The binder covered a surface of a Trm112p-domain-containing protein from Basidiomycota that had two parts: a largely hydrophobic patch formed by helices, and neighbouring loops drawn mostly from the C-terminal end of the chain.

Target sequence: MRLITHNLLSCHAKLCSAPTNFPLDLQNCTTVEDRPVDFNPDFLRGFLPKLEWPALLRASRQLGDASLPEQPPASFTLSHTTASTEDAMQTEKATSSEDEEEVLKKLHHVLLELHVIDGEMTCPSCHRVFPIKSGIPNMLLAEHELRK

Starting minibinder, 65 residues: QNFYDLGYLRPRTRERAERLARMVSERKGDEIADAIAYTDENGNLYLEVLFYSGSIEEILIKKAQ

This is the structural model for those sequences.
Amino acid sequence: MRLITHNLLSCHAKLCSAPTNFPLDLQNCTTVEDRPVDFNPDFLRGFLPKLEWPALLRASRQLGDASLPEQPPASFTLSHTTASTEDAMQTEKATSSEDEEEVLKKLHHVLLELHVIDGEMTCPSCHRVFPIKSGIPNMLLAEHELRK
Amino acid sequence: QNFYDLGYLRPRTRERAERLARMVSERKGDEIADAIAYTDENGNLYLEVLFYSGSIEEILIKKAQ
Repeated sequence: MRLITHNLLSCHAKLCSAPTNFPLDLQNCTTVEDRPVDFNPDFLRGFLPKLEWPALLRASRQLGDASLPEQPPASFTLSHTTASTEDAMQTEKATSSEDEEEVLKKLHHVLLELHVIDGEMTCPSCHRVFPIKSGIPNMLLAEHELRK
Repeated sequence: QNFYDLGYLRPRTRERAERLARMVSERKGDEIADAIAYTDENGNLYLEVLFYSGSIEEILIKKAQ
């Protein structure tokens, strides 16, 4: 399981509701692999509007990765930054993309290259455990966990 | 890249999920980046599909019995 997938997961057990059903806590992740993936910044930028940064930060730290900043760069939440004033700002425009690119590369590694092969995800509200086996999270609920 | 795995689904349900995901991919003209199956609180089986555009689609695979 990659952390891009984890960022999309919540607990649907009958006792849970948003926001307390998200994010799931990674626990007992006994096998974690780093699998290289070609860098695709256009895909990452397309995903940014869906990305829950605090959830990703928490999950990455639970796997022992501390490379991401505590806050996303401001450019991640804005349309492409244009200079605020025309006379002095053209030079400023040229320099901001390098810092964004550096964080995008770290994001690429954390979202797409870390794989939880064996582990567990636990709902912070109802404490339901969702197993990860052979890299696959099992998000299927038993009948007694459903609303009637 | 199709690195998602739906092998924990029963074979006929898995085939249905994959077929529906491909139909959505073809209609959108967008390539599947990842997919995950889950049960909602009512027992409905959904597939959440991430596309290389960054869009996400939720597909009902099977209603609760």

All structures and outcomes here are a prediction model's expectations, and real binding may differ.

At the start, the binder's first strand ran from the target's Phe43 across to its Met139–Leu141 loop. The second and third strands met the helices, while a loop near the binder's N terminus lay against the target's Ile136 and Leu140.

## Design 1: Y52F

The binder's Tyr52, in a loop, rested on the target's Phe43. With Y52F, predicted affinity was higher, and this design became the incumbent. Phe52 kept the same contact, although binder Asp34 lost its salt bridge to target Arg2. Shedding the hydroxyl may have suited this nonpolar neighbour.

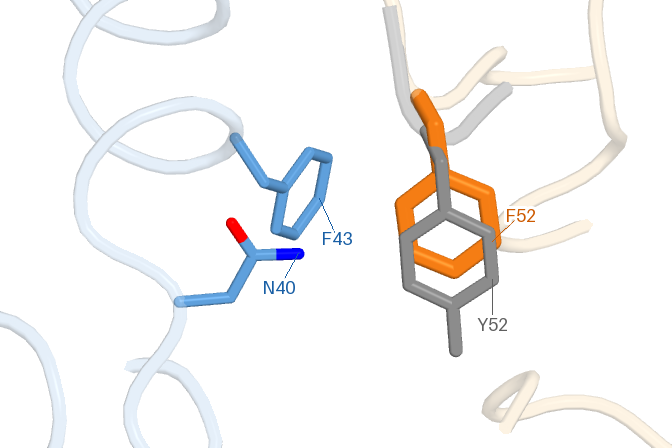
Y52F beside target Asn40 and Phe43, with the old side chain gray, the new one orange and target residues blue. Only one of the repeated predictions is pictured each time, with dashes for its possible hydrogen bonds; only those that persist from model to model count as bonds in the text.

## Design 2: T39Q

In the binder's first strand, Thr39 made a backbone-to-backbone hydrogen bond with target Met139, lay against Leu140 and Leu141, and hydrogen-bonded to the Leu141 backbone. T39Q made the modelled interaction far weaker and was dropped. Glutamine kept the Leu140 contact and the bond to Leu141, but lost the Met139 pairing and the packing against Leu141. A short, branched side chain probably held the strand in register better.

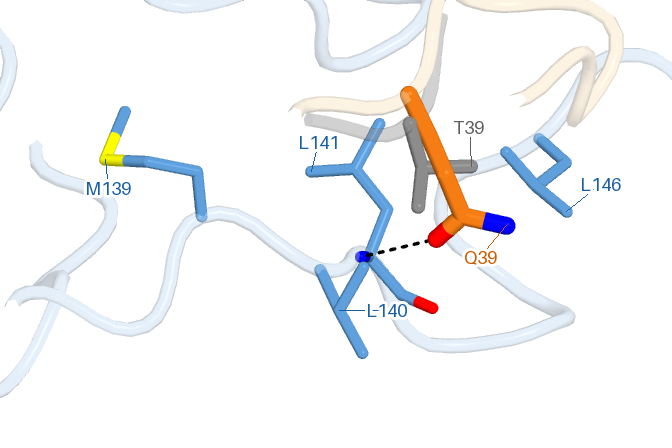
T39Q with target Met139, Leu140, Leu141 and Leu146.

## Design 3: A33F and I56V

A33F replaced a first-strand alanine touching target Phe43, and I56V shortened a third-strand residue touching target Leu8 and Lys50. By the model, this design was more likely to bind, so both replacements joined the incumbent. Phe33 reached the target's Arg2 and Leu112 as well as Phe43, and Val56 added target Phe47, while binder Phe52 eased away from Phe43. Fuller coverage of the helical patch was a plausible cause, though the two replacements were not separated here.

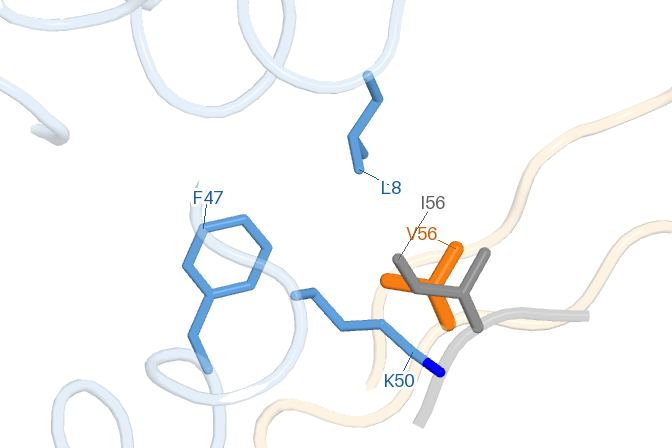
I56V with target Leu8, Phe47 and Lys50.

## Design 4: D34T and S53F

The binder's first-strand Asp34 hydrogen-bonded to target Thr5, and its loop residue Ser53 grazed target Phe43 and Gly46. Together, D34T and S53F gave much lower predicted affinity, and neither was kept. The model could no longer place the binder reliably. A ring at position 53 might have crowded the helix, but either replacement could have been responsible.

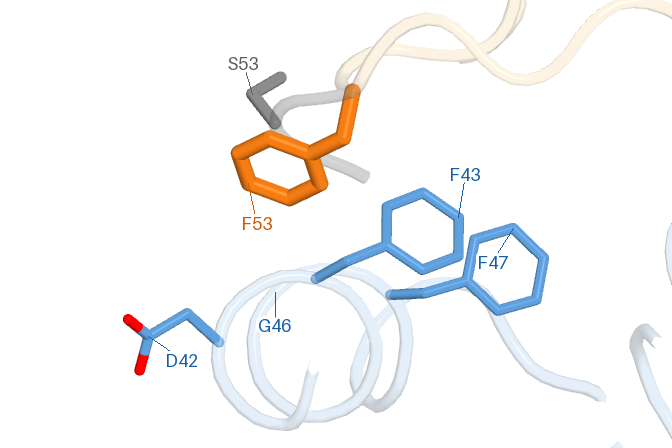
S53F with target Asp42, Phe43, Gly46 and Phe47.

## Design 5: Y4W

Y4W enlarged a residue in the binder's N-terminal loop that had no consistent contact with the target. Predicted affinity was essentially unchanged, and the incumbent stayed. Tryptophan found no lasting partner either, so its extra surface apparently went unused.

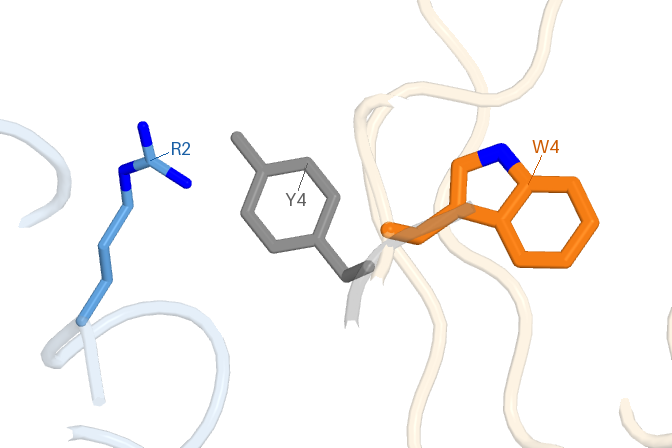
Y4W with target Arg2.

## Design 6: D34G

D34G removed the binder side chain at position 34, where aspartate had hydrogen-bonded to target Thr5. The design was about as likely to bind as the incumbent, by the model, and was not adopted. Glycine made no persistent contact, which suggested that the bond had contributed little.

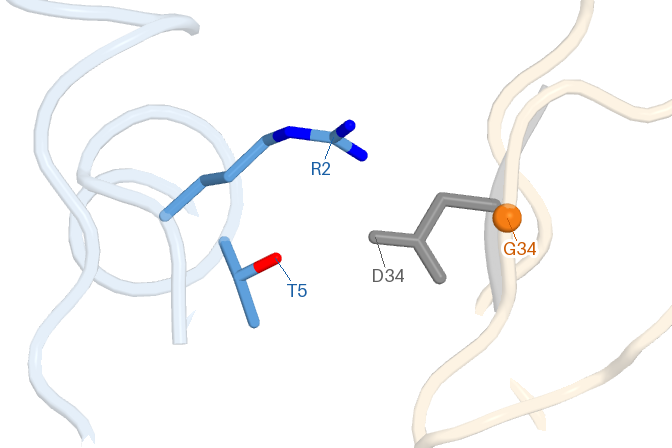
D34G with target Arg2 and Thr5.

## Design 7: F52I

By now the binder's Phe52 only brushed target Phe43. After F52I the modelled interaction held level, and phenylalanine was retained. Isoleucine brushed the same ring, and binder Tyr8 gained contact with target Leu140. In this background, the position did not seem to need an aromatic residue.

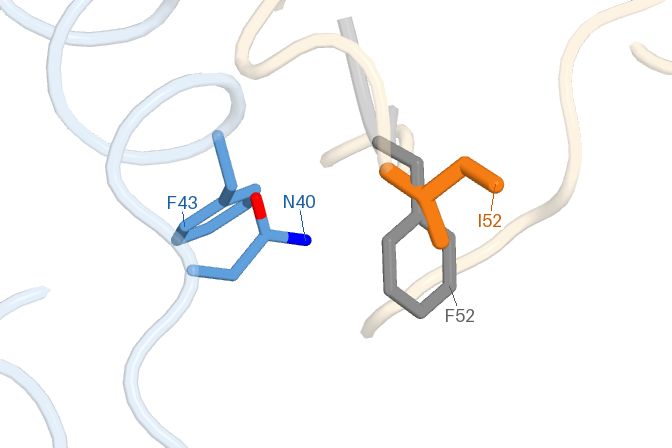
F52I with target Asn40 and Phe43.

## Design 8: D5S

Asp5, in the binder's N-terminal loop, leaned on target Ile136. The modelled interaction got stronger with D5S, which was carried forward. Serine hardly reached Ile136, but the binder's Tyr4 now settled against it. Removing a charge from beside a hydrophobic side chain may have let the loop sit more favorably.

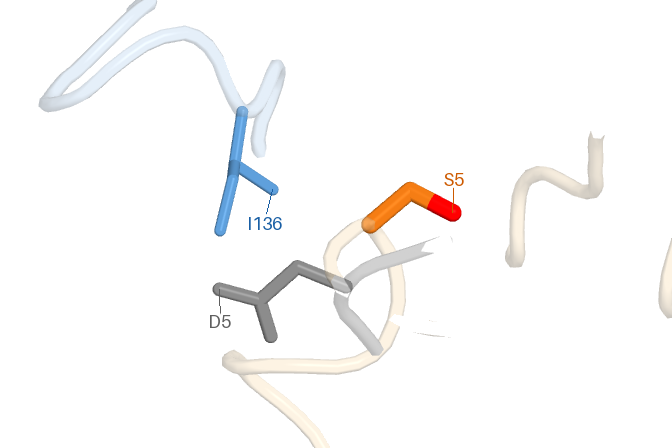
D5S with target Ile136.

## Design 9: G54A

G54A added a methyl group to the binder's third strand, where Gly54 skimmed the target's Phe43, Gly46 and Phe47. The design was far less likely to bind, by the model, and was set aside. No dependable arrangement of the complex emerged. Perhaps the helix left no room for a side chain, or the backbone needed a conformation that favors glycine.

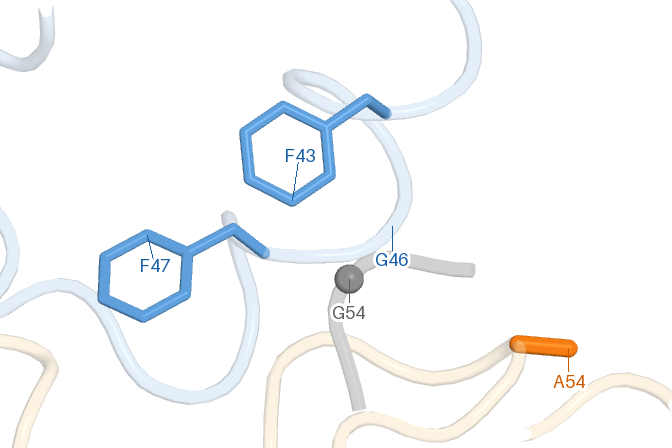
G54A laid onto the earlier design's pose, with target Phe43, Gly46 and Phe47.

## Design 10: Y8E and T39A

The binder's loop residue Tyr8 lay across target Ile136, Pro137 and Asn138, while its Thr39 held the target's Met139–Leu141 stretch. Predicted affinity was far lower with Y8E and T39A, leaving the incumbent in place. Glu8 touched only Asn138, to which it hydrogen-bonded, and Ala39 kept only its packing against Leu141. Both replacements thinned the contact with this target loop, so the loss could not be assigned to either alone.

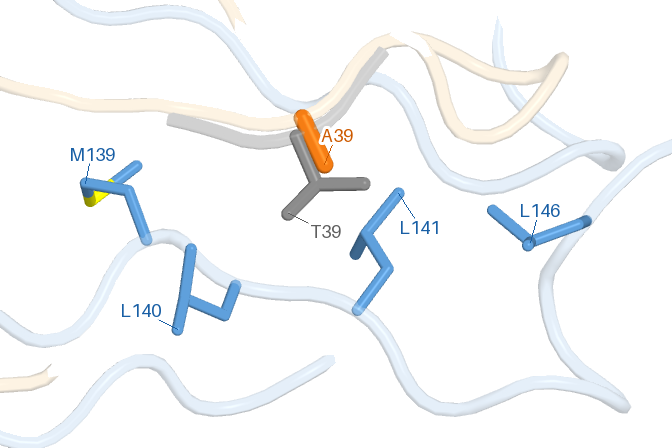
T39A with target Met139, Leu140, Leu141 and Leu146.

## Design 11: D40Y and F51T

D40Y changed a first-strand residue in glancing contact with target His12, Leu141 and Leu146, and F51T changed a second-strand residue just within reach of target Phe43. The modelled interaction became much weaker, and both were discarded. The binder's placement was too uncertain for contacts to explain why, or to show which replacement mattered.

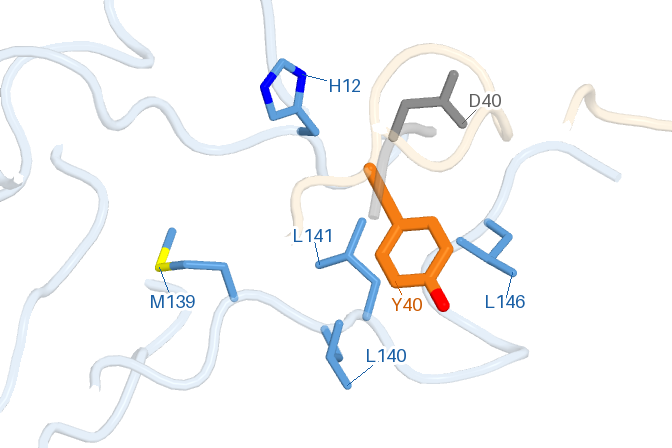
D40Y laid onto the earlier design's pose, with target His12, Met139, Leu140, Leu141 and Leu146.

## Design 12: L50Y

Leu50, on the binder's second strand, nestled among the target's Ile4, Phe43 and Phe47. L50Y lowered predicted affinity sharply and was not kept. Tyrosine lay against target Thr5, Leu8 and Leu9 instead. Other contacts shifted too, with binder Tyr8 leaving target Pro137 and binder Leu9 leaving target Leu140. The ring and its hydroxyl probably did not fit the hydrophobic site that leucine had occupied.

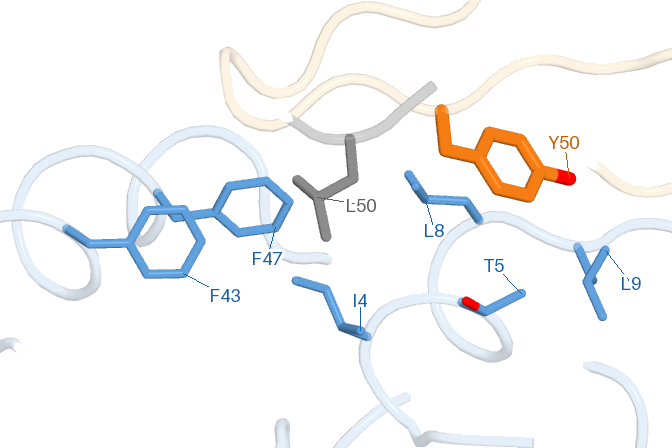
L50Y with target Ile4, Thr5, Leu8, Leu9, Phe43 and Phe47.

## Design 13: F33L

The binder's Phe33 spanned the target's Arg2, Phe43 and Leu112. The model made F33L less likely to bind, so the incumbent stood. Leucine reached only Phe43, and binder Tyr4 lost its contact with target Ile136. The broad ring appeared to offer a reach that a smaller hydrophobic residue could not match.

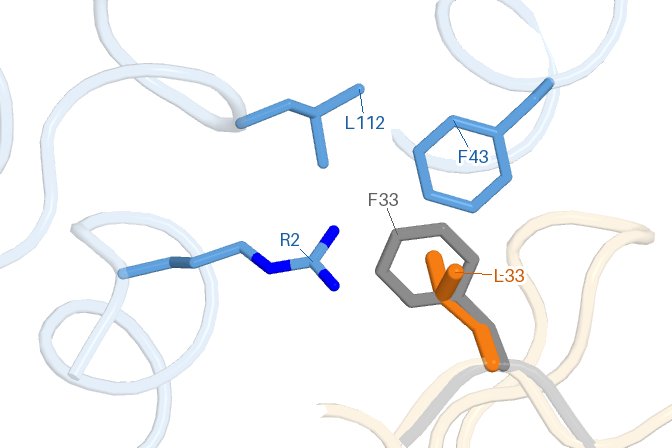
F33L with target Arg2, Phe43 and Leu112.

## Design 14: L50H

L50H put histidine where the binder's leucine had met target Ile4, Phe43 and Phe47. The result was a far weaker modelled interaction, and Leu50 remained. Histidine touched only target Leu8, while binder Phe33 shifted toward target Ile4 and away from Leu112. As with tyrosine, a flat ring with polar atoms seemed a poor match for this site.

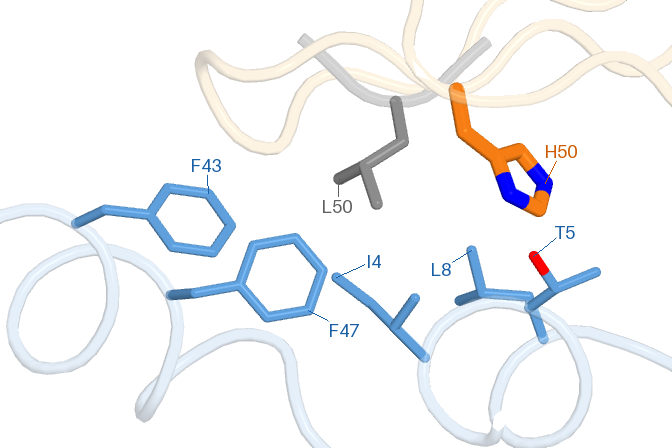
L50H with target Ile4, Thr5, Leu8, Phe43 and Phe47.

## Design 15: D40K

D40K reversed the charge of the binder's Asp40, which lay at the fringe of target His12, Leu141 and Leu146. Predicted affinity stayed about the same, and the replacement was not taken up. Lysine rested against His12, suggesting that neither this contact nor the sign of the charge counted for much.

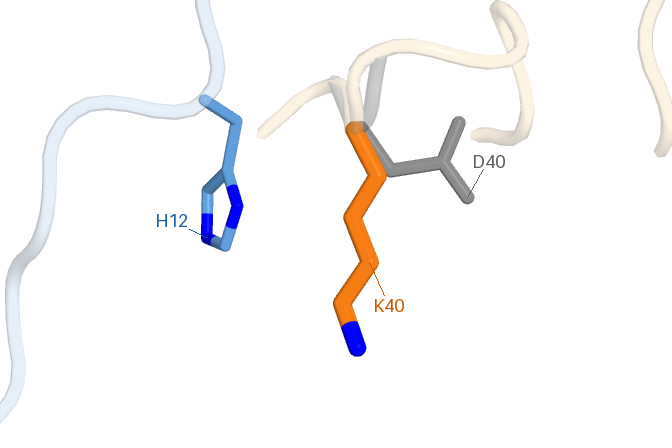
D40K with target His12.

## Design 16: G54T

G54T placed a branched side chain where the binder's Gly54 lightly met target Phe43, Gly46 and Phe47. Binding became much less likely, by the model, and glycine stayed. As with alanine, the binder had no trustworthy position on the target, consistent with a lack of space or a backbone that required glycine.

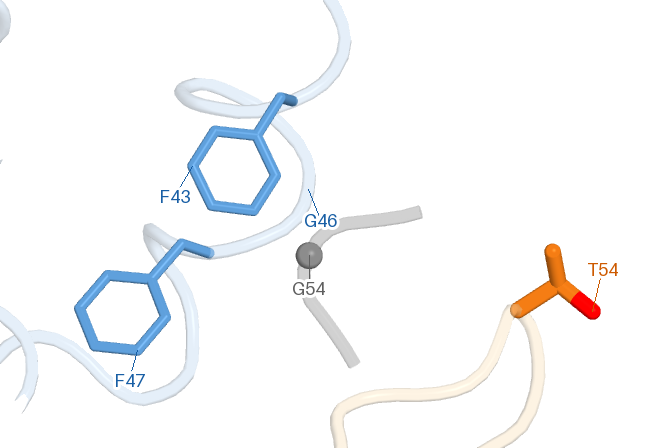
G54T laid onto the earlier design's pose, with target Phe43, Gly46 and Phe47.

## The final design and what the predictions favored

The best overall was design 8, which carried D5S, A33F, Y52F and I56V. Its predicted affinity was far higher than that of the starting design, and its interface was modelled with confidence.

Final sequence: QNFYSLGYLRPRTRERAERLARMVSERKGDEIFDAIAYTDENGNLYLEVLFFSGSVEEILIKKAQ

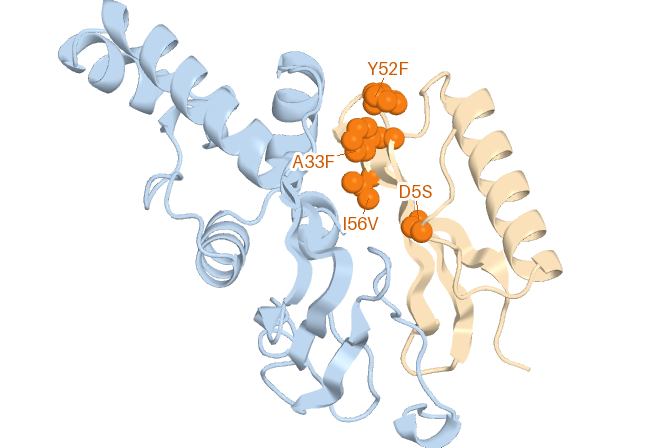
The final complex, with the target pale blue, the binder pale orange and side chains that differ from the start shown as orange spheres.

On the target's helical patch, the predictions favored hydrophobic side chains of particular shapes. Binder position 33 did best with phenylalanine, spanning target Arg2, Phe43 and Leu112, and position 50 with leucine, against target Ile4, Phe43 and Phe47. Glycine was favored at binder position 54. Valine fitted at 56, though it was never tested alone, and a nonpolar residue served at 52.

Along the target's C-terminal loop, the model favored threonine at binder position 39, pairing backbones with target Met139. The binder's Tyr4 and Tyr8 covered target Ile136, with serine preferred to aspartate at binder position 5. The binder's Leu9, Ile36, Tyr38 and Glu41 also made contacts but were never varied, while its positions 34 and 40 tolerated glycine and lysine, respectively. The binder replacements to avoid, by these predictions, were polar rings at 50, even a small side chain at 54, glutamine at 39 and, less severely, leucine at 33.